The target is a DJ-1/PfpI family protein from Burkholderiales.

Target sequence: MKTRTVGFFVFDGVVLLEFAGPLQVFDVAARVAVRRGLAASPPFQPVVISRSGAAVRTREGVGIQAQASLQDHPPLDLLIVAGGALQAELAAPEVAAWLRQVAGSSEVTGSVCVGSFLLGRAGLLDQREATTHFEDTEDLRAIAPAARVSADRLWIDEGAIVTSGGFAAGIDMALHLVERLLGAEIAAETARQLEYQRRNAADRQA

Starting minibinder: MTQLEKEYEFKKNRAHVVYAVGTDQIEDLIANGKGTPKIMNAKAMNPIKFQQKLARIEAEYQKGKKEENQ

A model of the two together, with the target as the first chain:
Amino acid sequence: MKTRTVGFFVFDGVVLLEFAGPLQVFDVAARVAVRRGLAASPPFQPVVISRSGAAVRTREGVGIQAQASLQDHPPLDLLIVAGGALQAELAAPEVAAWLRQVAGSSEVTGSVCVGSFLLGRAGLLDQREATTHFEDTEDLRAIAPAARVSADRLWIDEGAIVTSGGFAAGIDMALHLVERLLGAEIAAETARQLEYQRRNAADRQA
Amino acid sequence: MTQLEKEYEFKKNRAHVVYAVGTDQIEDLIANGKGTPKIMNAKAMNPIKFQQKLARIEAEYQKGKKEENQ
């Protein structure tokens, strides 16, 4: 079982839970896989990426050290884009270009909440089903007019592109990805170790 | 700046950025042969819908200002 590098894109005003929740899921999944003897080394390695590599402050006021920048990071097998106050990132052409480059070489590019806006701006949602926070579907439709946007599911897995609802929905999306990549037993044990009751994509409450 | 004023400015800024980005995306799709102007224009955020959104944001702000002054 090879080690997959999981990138987490953060920026000033990022929602803490939306990158930290999924990061914690992949960390626990990696520990479970090693403990079960299914991998000799952790199958996931997280890396926190900011635009310049500089520290960012979350929407909740927490300082986060980035480990890499858009220009200098290891190859990514997965990328998770969290939501937040992302208008600067949404308007920046270099962020869209970077997302296109990463999506072209990664196994999964995923989003939590309005992080889907960045994927939409980059053209990555064109001709795909996508979701976002339930309050933000109209804005996502405006940004990605060639996408099929809905709020019926908690997360939507289109293979190379995966989108989720907001906040805690990112935890369910990450557990789904663990299941897809490492199997149902590891995903179930990861959820048990997190003491997290998993939801299915169809369990989204309106 | 108060929390109410911060939220108001945030919502306005987001609405403007969404409108600008959405307009560019429609133009790009048409230019790349991925939609006809008629079909893509039906999906675009038109100027009337954009102004209505700004008016709703303004109304929410004014309501909050009134409650603070009571």
């Amino acid at each position: 079982m090879k080690t997959r590098t999981v990138g987490f894109f953060v920026f000033d005003g990022v929602v803490l839970l939306e990158f930290a929740g999924p990061l914690q899921v992949f960390d626990v999944a990696a520990r479970v896989a090693v403990r079960r003897g299914l991998a000799a080394s952790p199958p996931f390695q997280p890396v926190v990426i900011s635009r310049s590599g500089a520290a960012v402050r979350t929407r909740e006021g927490v300082g986060i050290q980035a480990q890499a920048s858009l220009q200098d990071h290891p190859p990514l097998d997965l990328l998770i884009v969290a939501g937040g106050a992302l208008q600067a990132e949404l308007a920046a052409p270099e962020v869209a270009a970077w997302l296109r480059q990463v999506a072209g070489s990664s196994e999964v590019t995923g989003s939590v909440c309005v992080g889907s806006f960045l994927l939409g701006r980059a053209g990555l949602l064109d001709q795909r089903e996508a979701t976002t926070h339930f309050e933000d579907t109209e804005d996502l439709r405006a940004i990605a007019p060639a996408a099929r946007v809905s709020a019926d599911r908690l997360w939507i897995d289109e293979g190379a592109i995966v989108t989720s609802g907001g906040f805690a929905a990112g935890i369910d999306m990450a557990l789904h990805l663990v299941e897809r990549l490492l199997g149902a037993e590891i995903a179930a044990e990861t959820a048990r170790q997190l003491e997290y009751q998993r939801r299915n994509a169809a369990d989204r409450q309106a | 700046m108060t929390q109410l004023e911060k939220e108001y400015e945030f919502k306005k800024n987001r609405a403007h950025v969404v409108y600008a980005v959405g307009t560019d995306q429609i133009e790009d799709l048409i230019a790349n042969g991925k939609g006809t102007p008629k079909i893509m224009n039906a999906k675009a955020m038109n100027p009337i819908k954009f102004q209505q959104k700004l008016a709703r944001i303004e109304a929410e702000y004014q309501k909050g200002k009134k409650e603070e002054n009571q």

All structures and binding effects described here come from computation, not from measurement.

The first design carries Arg14Glu, which is predicted to weaken binding greatly. In the starting binder, Arg14 on helix 1 packs against the target's Gln87 and Phe117 and forms salt bridges with Asp136 and Asp139. With glutamate, no reliable pose emerges, probably because a negative charge now faces those aspartates.

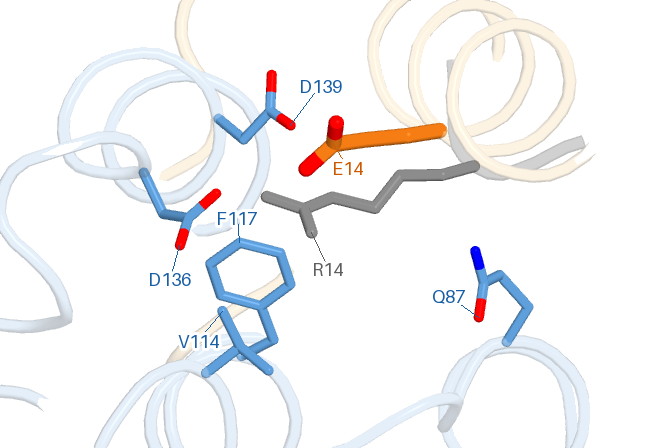
Arg14Glu laid onto the starting pose near the target's Gln87, Phe117, Asp136 and Asp139, with the old side chain gray, the new one orange and target residues blue. These views use one predicted model apiece and draw its polar contacts as dashes; only those that persist from model to model count as bonds in the text.

With Asn13Leu and Arg14Tyr together, the modelled interface deteriorates sharply. The binder cannot be placed with confidence. Asn13 lies against the target's Gln87, and tyrosine cannot reproduce the salt bridges of Arg14. The lost charge is a plausible cause, but the two mutations cannot be separated.

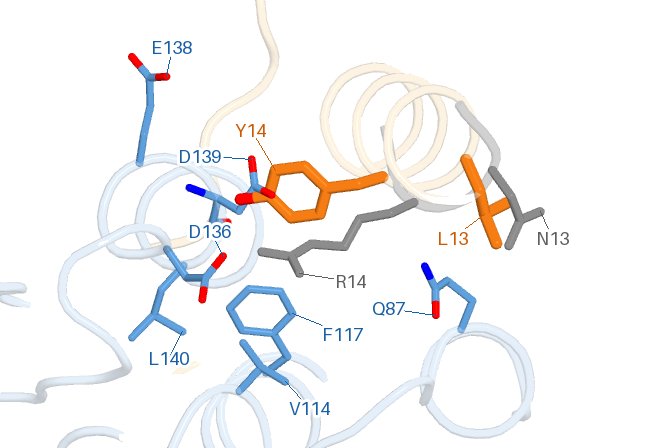
Asn13Leu and Arg14Tyr laid onto the starting pose near the target's Gln87, Phe117, Asp136 and Asp139.

Val18Leu is predicted to strengthen binding greatly and becomes the running best. Valine on helix 1 packs against the target's Asp139 and Ile143; the longer leucine also reaches Phe117, apparently filling a largely hydrophobic patch better. The binder's Arg14 gives up Phe117 and Asp136 for a hydrogen bond to the target's Gly84 backbone, and its Gln25 loses one to the Ile143 backbone. On helix 2, Lys38 gains a hydrogen bond to the target's Ala147 backbone, and Ile39 settles against the target's Pro145.

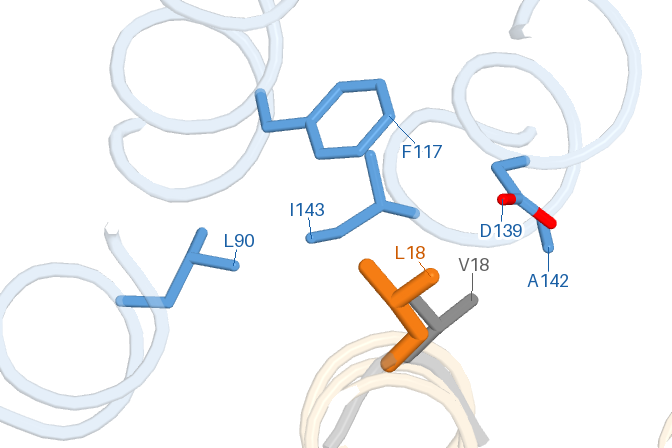
Val18Leu among the target's Phe117, Asp139 and Ile143.

Asn13Glu leaves predicted binding essentially unchanged and is not kept. Asparagine now only grazes the target's Gln87, whereas glutamate packs against it. That closer contact seems to add little.

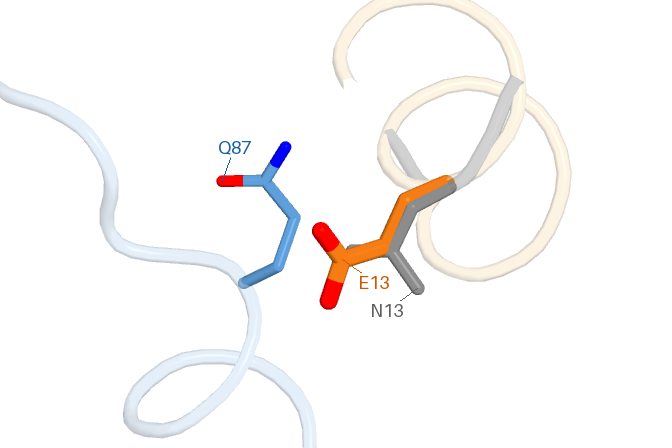
Asn13Glu beside the target's Gln87.

The modelled interface deteriorates markedly with Ile39Gln. Isoleucine rests on the target's loop residues Pro145 and Ala146, while glutamine finds no lasting contact, suggesting that this nonpolar surface needs a hydrophobic partner. The binder's Arg14 also exchanges the target's Gly84 for salt bridges with Asp136 and Asp139.

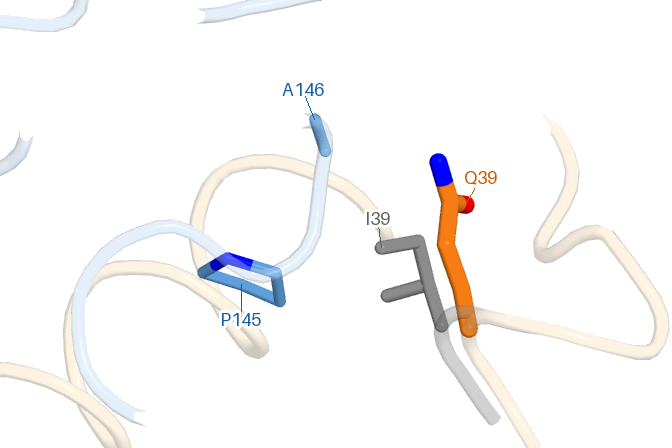
Ile39Gln next to the target's Pro145 and Ala146.

Asn46His and Lys65Leu, both on helix 2, are together predicted to strengthen binding, and both join Leu18 in the running best. Position 46 only brushes the target's Ala142 before and after, and position 65 has no steady contact in either form. The binder's Gln25 shifts its packing from the target's Pro145 to Ile143. These contacts do not explain the gain, and neither mutation can be credited alone.

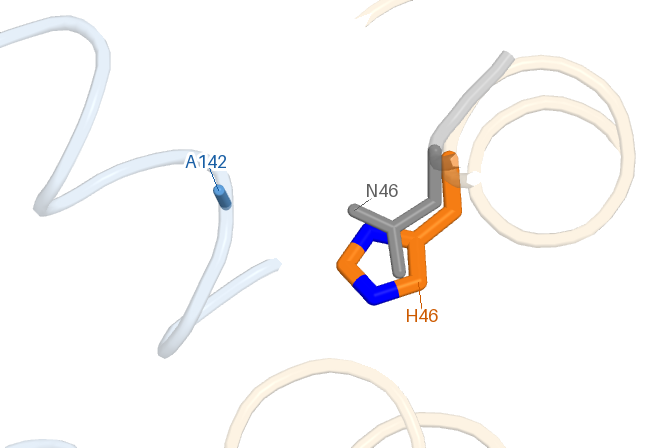
Asn46His beside the target's Ala142.

Lys38Tyr is predicted to weaken binding substantially. Lysine donates hydrogen bonds to the backbone of the target's Pro145 and Ala147, which tyrosine merely skims. A flexible chain ending in an amino group likely reaches these carbonyls better than a rigid ring. A new salt bridge from the binder's Arg56 to the target's Glu138 does not compensate.

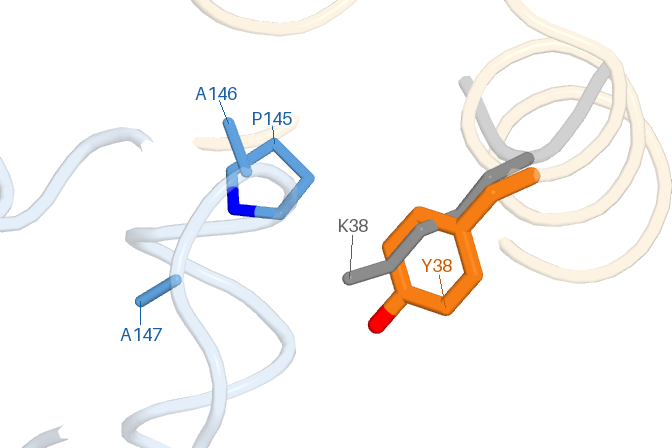
Lys38Tyr by the target's Pro145, Ala146 and Ala147.

Under Gly22Asp, the modelled interface deteriorates severely. Glycine on helix 1 makes only glancing contact with the target's Ala142 and Ile143, and the aspartate design has no dependable pose. There may be little room for a charged side chain against these nonpolar residues.

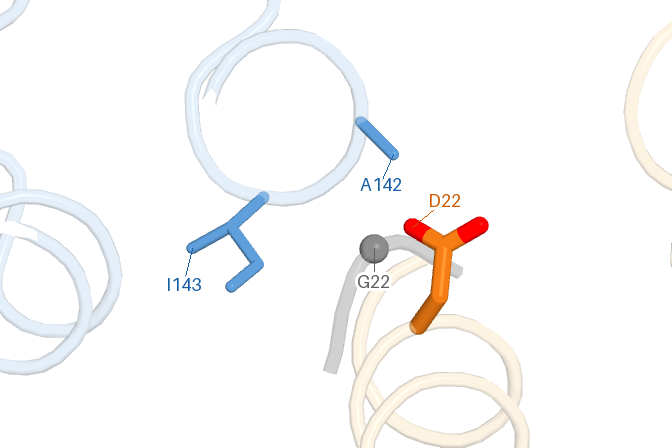
Gly22Asp near the target's Ala142 and Ile143.

Combining Arg14Pro with Lys38Ser is predicted to weaken binding drastically. No convincing pose remains. Arg14 hydrogen-bonds to the target's Gly84 backbone and packs on Gln87; proline lacks that donor and may distort helix 1. Serine is probably too short to replace lysine at the target's Pro145 and Ala147. Either mutation could be responsible.

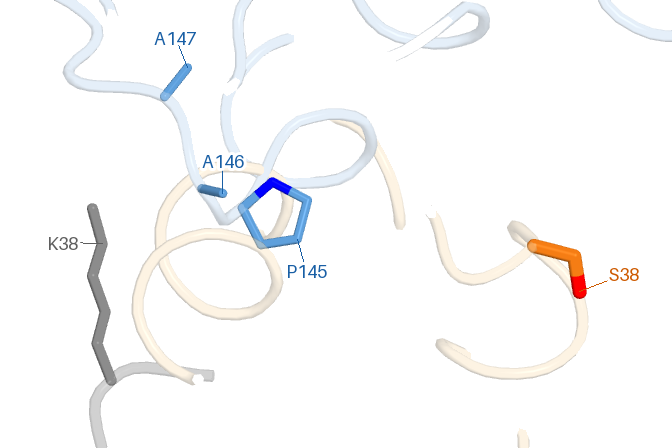
Lys38Ser laid onto the earlier pose near the target's Pro145, Ala146 and Ala147.

The next design pairs Gln25Phe with Leu29Phe on helix 1, and the modelled interface deteriorates greatly. Gln25 hydrogen-bonds to the target's Gly120 backbone and packs on Arg121 and Ile143, while Leu29 rests on the target's Ala146. With both rings present, the pose becomes uncertain. The missing hydrogen bond or the added bulk could explain this, though neither is tested alone.

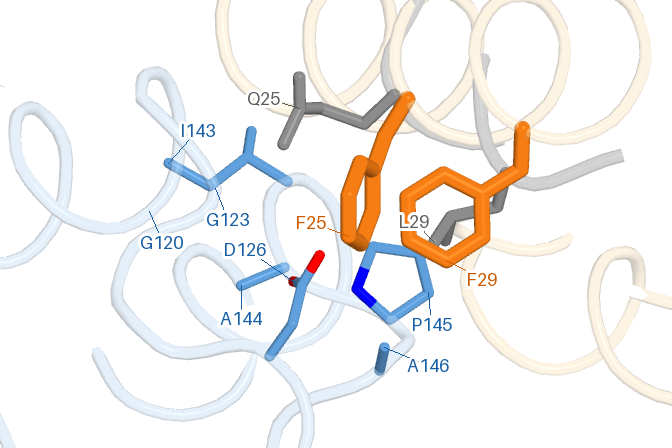
Gln25Phe and Leu29Phe laid onto the earlier pose near the target's Gly120, Ile143, Pro145 and Ala146.

Arg14Ala with Lys53Arg is predicted to weaken binding. Alanine still packs on the target's Gln87 but loses the hydrogen bond to Gly84. On helix 2, arginine preserves the salt bridge from position 53 to the target's Asp139, and the binder's Val21 gains contact with the target's Leu90. The lost hydrogen bond is the likelier cause, although the pairing leaves this open.

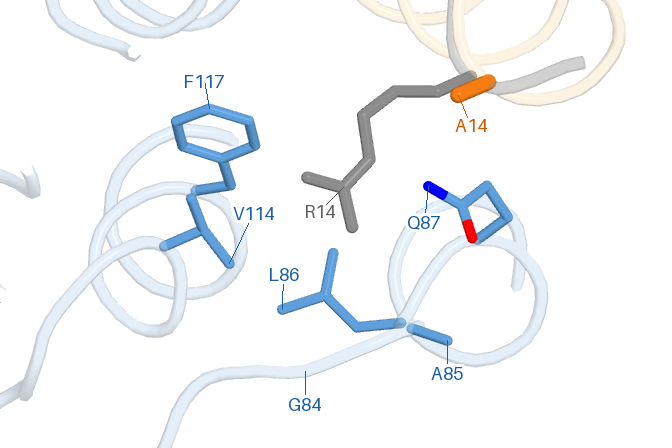
Arg14Ala near the target's Gly84, Gln87 and Phe117.

For Lys53Glu, the modelled interface deteriorates steeply. The mutation replaces the salt-bridge partner of the target's Asp139 with a like charge, and no trustworthy pose is found. Since arginine maintains that bridge, a positive charge appears to be what matters here.

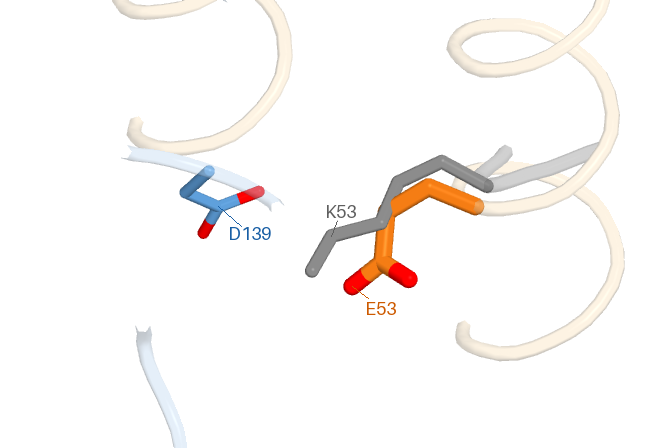
Lys53Glu laid onto the earlier pose opposite the target's Asp139.

Leu18Ile is predicted to strengthen binding and, with His46 and Leu65 retained, becomes the running best. Both isomers pack against the target's Phe117, Asp139 and Ile143, and the binder's Gln25 even loses its packing on Ile143. Isoleucine's branching may fit the patch more snugly, but the contacts alone do not show why it is preferred.

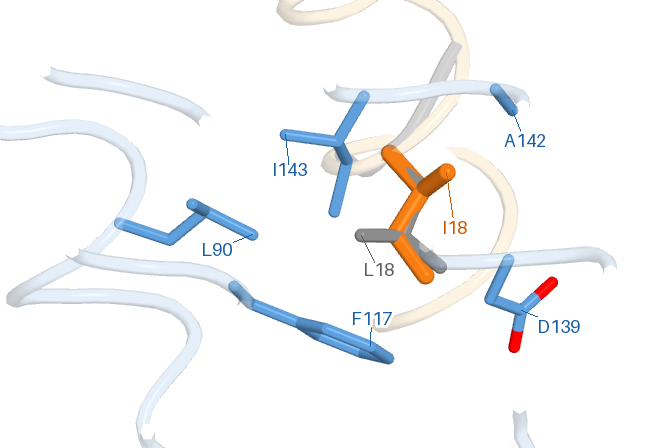
Leu18Ile among the target's Phe117, Asp139 and Ile143.

Lys38Tyr, now made alongside Ile18, is predicted to weaken binding greatly. The hydrogen bonds to the target's Pro145 and Ala147 disappear, tyrosine holds no steady contact, and the binder shifts. Its Val21 comes away from the target's Arg121 and Ile143, while its Arg14 leaves Gly84 for Phe117, Asp136 and Asp139. Lysine thus seems to help anchor the whole pose.

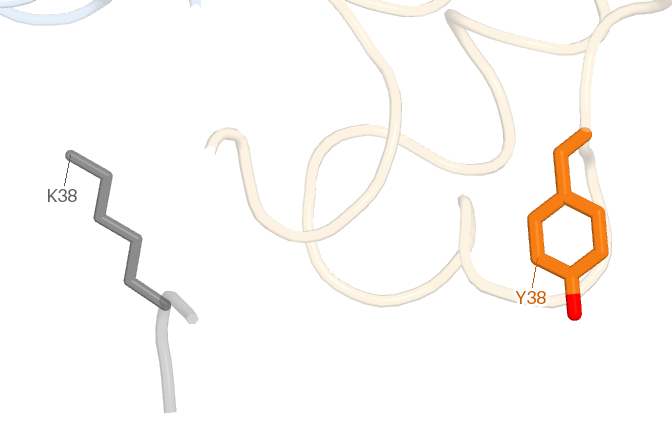
Lys38Tyr with the old binder laid onto the new pose, where no target residue is close enough to be drawn.

The modelled interface deteriorates with Val17His. Valine on helix 1 packs against the target's Gln87 and Leu90, whereas histidine keeps only Gln87, so its polar ring is probably a poorer match for the leucine. The binder's Arg14 again trades the target's Gly84 for Asp136 and Asp139.

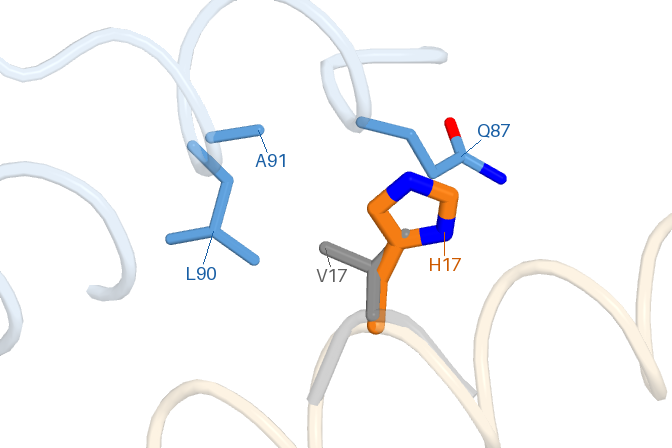
Val17His near the target's Gln87, Leu90 and Ala91.

Gly22Arg is predicted to weaken binding substantially. Where glycine lies lightly against the target's Ala142 and Ile143, arginine packs on Pro145 instead. The binder's Gln25 loses its hold on the target's Gly120 and Arg121, and its Arg14 moves from Gly84 to Phe117, Asp136 and Asp139. Because both charges fare badly at position 22, crowding or a nonpolar setting is a likelier explanation than the sign of the charge.

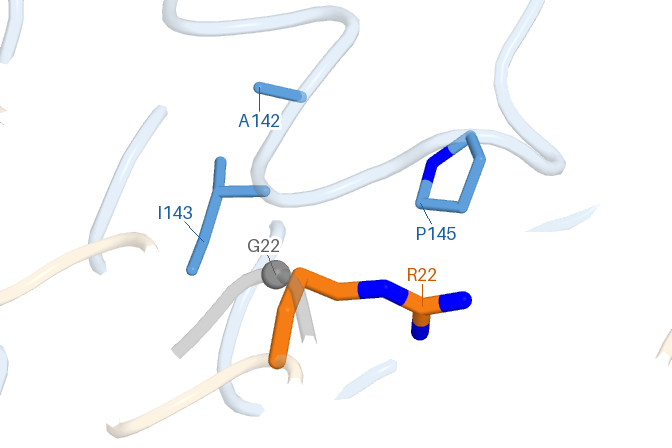
Gly22Arg near the target's Ala142, Ile143 and Pro145.

The best design overall carries Val18Ile, Asn46His and Lys65Leu. Its interface is modelled with confidence, and it is predicted to bind far more strongly than the starting binder.

Final sequence: MTQLEKEYEFKKNRAHVIYAVGTDQIEDLIANGKGTPKIMNAKAMHPIKFQQKLARIEAEYQKGLKEENQ

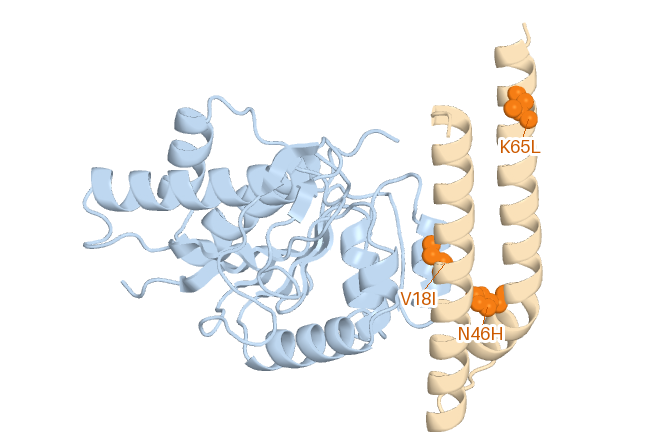
The final complex, with the target pale blue, the binder pale orange and side chains that differ from the start as orange spheres.

Against this target, the predictions favor a hydrophobic side chain at binder position 18 that reaches the target's Phe117 and Ile143, with isoleucine ahead of leucine and leucine ahead of valine. They also favor nonpolar residues at binder positions 17 and 39, facing the target's Leu90 and its Pro145–Ala146 loop respectively, and glycine at 22. The binder's Phe10, Val21, Ile26 and Leu29 complete the packing, though none is varied alone.

Around this packing, the favored design places hydrogen-bond donors against the target's backbone: Arg14 to Gly84, Gln25 to Gly120, and Lys38 to Pro145 and Ala147. A positive side chain at binder position 53 pairs with the target's Asp139. His46 and Leu65 are favored only as a pair, for unclear reasons.

The predictions argue against acidic residues at binder positions 14 and 53, charged side chains at 22, tyrosine at 38, polar replacements at 17 and 39, and phenylalanines at both 25 and 29. Extra salt bridges alone are a poor guide, since several designs that gain them are still predicted to bind more weakly.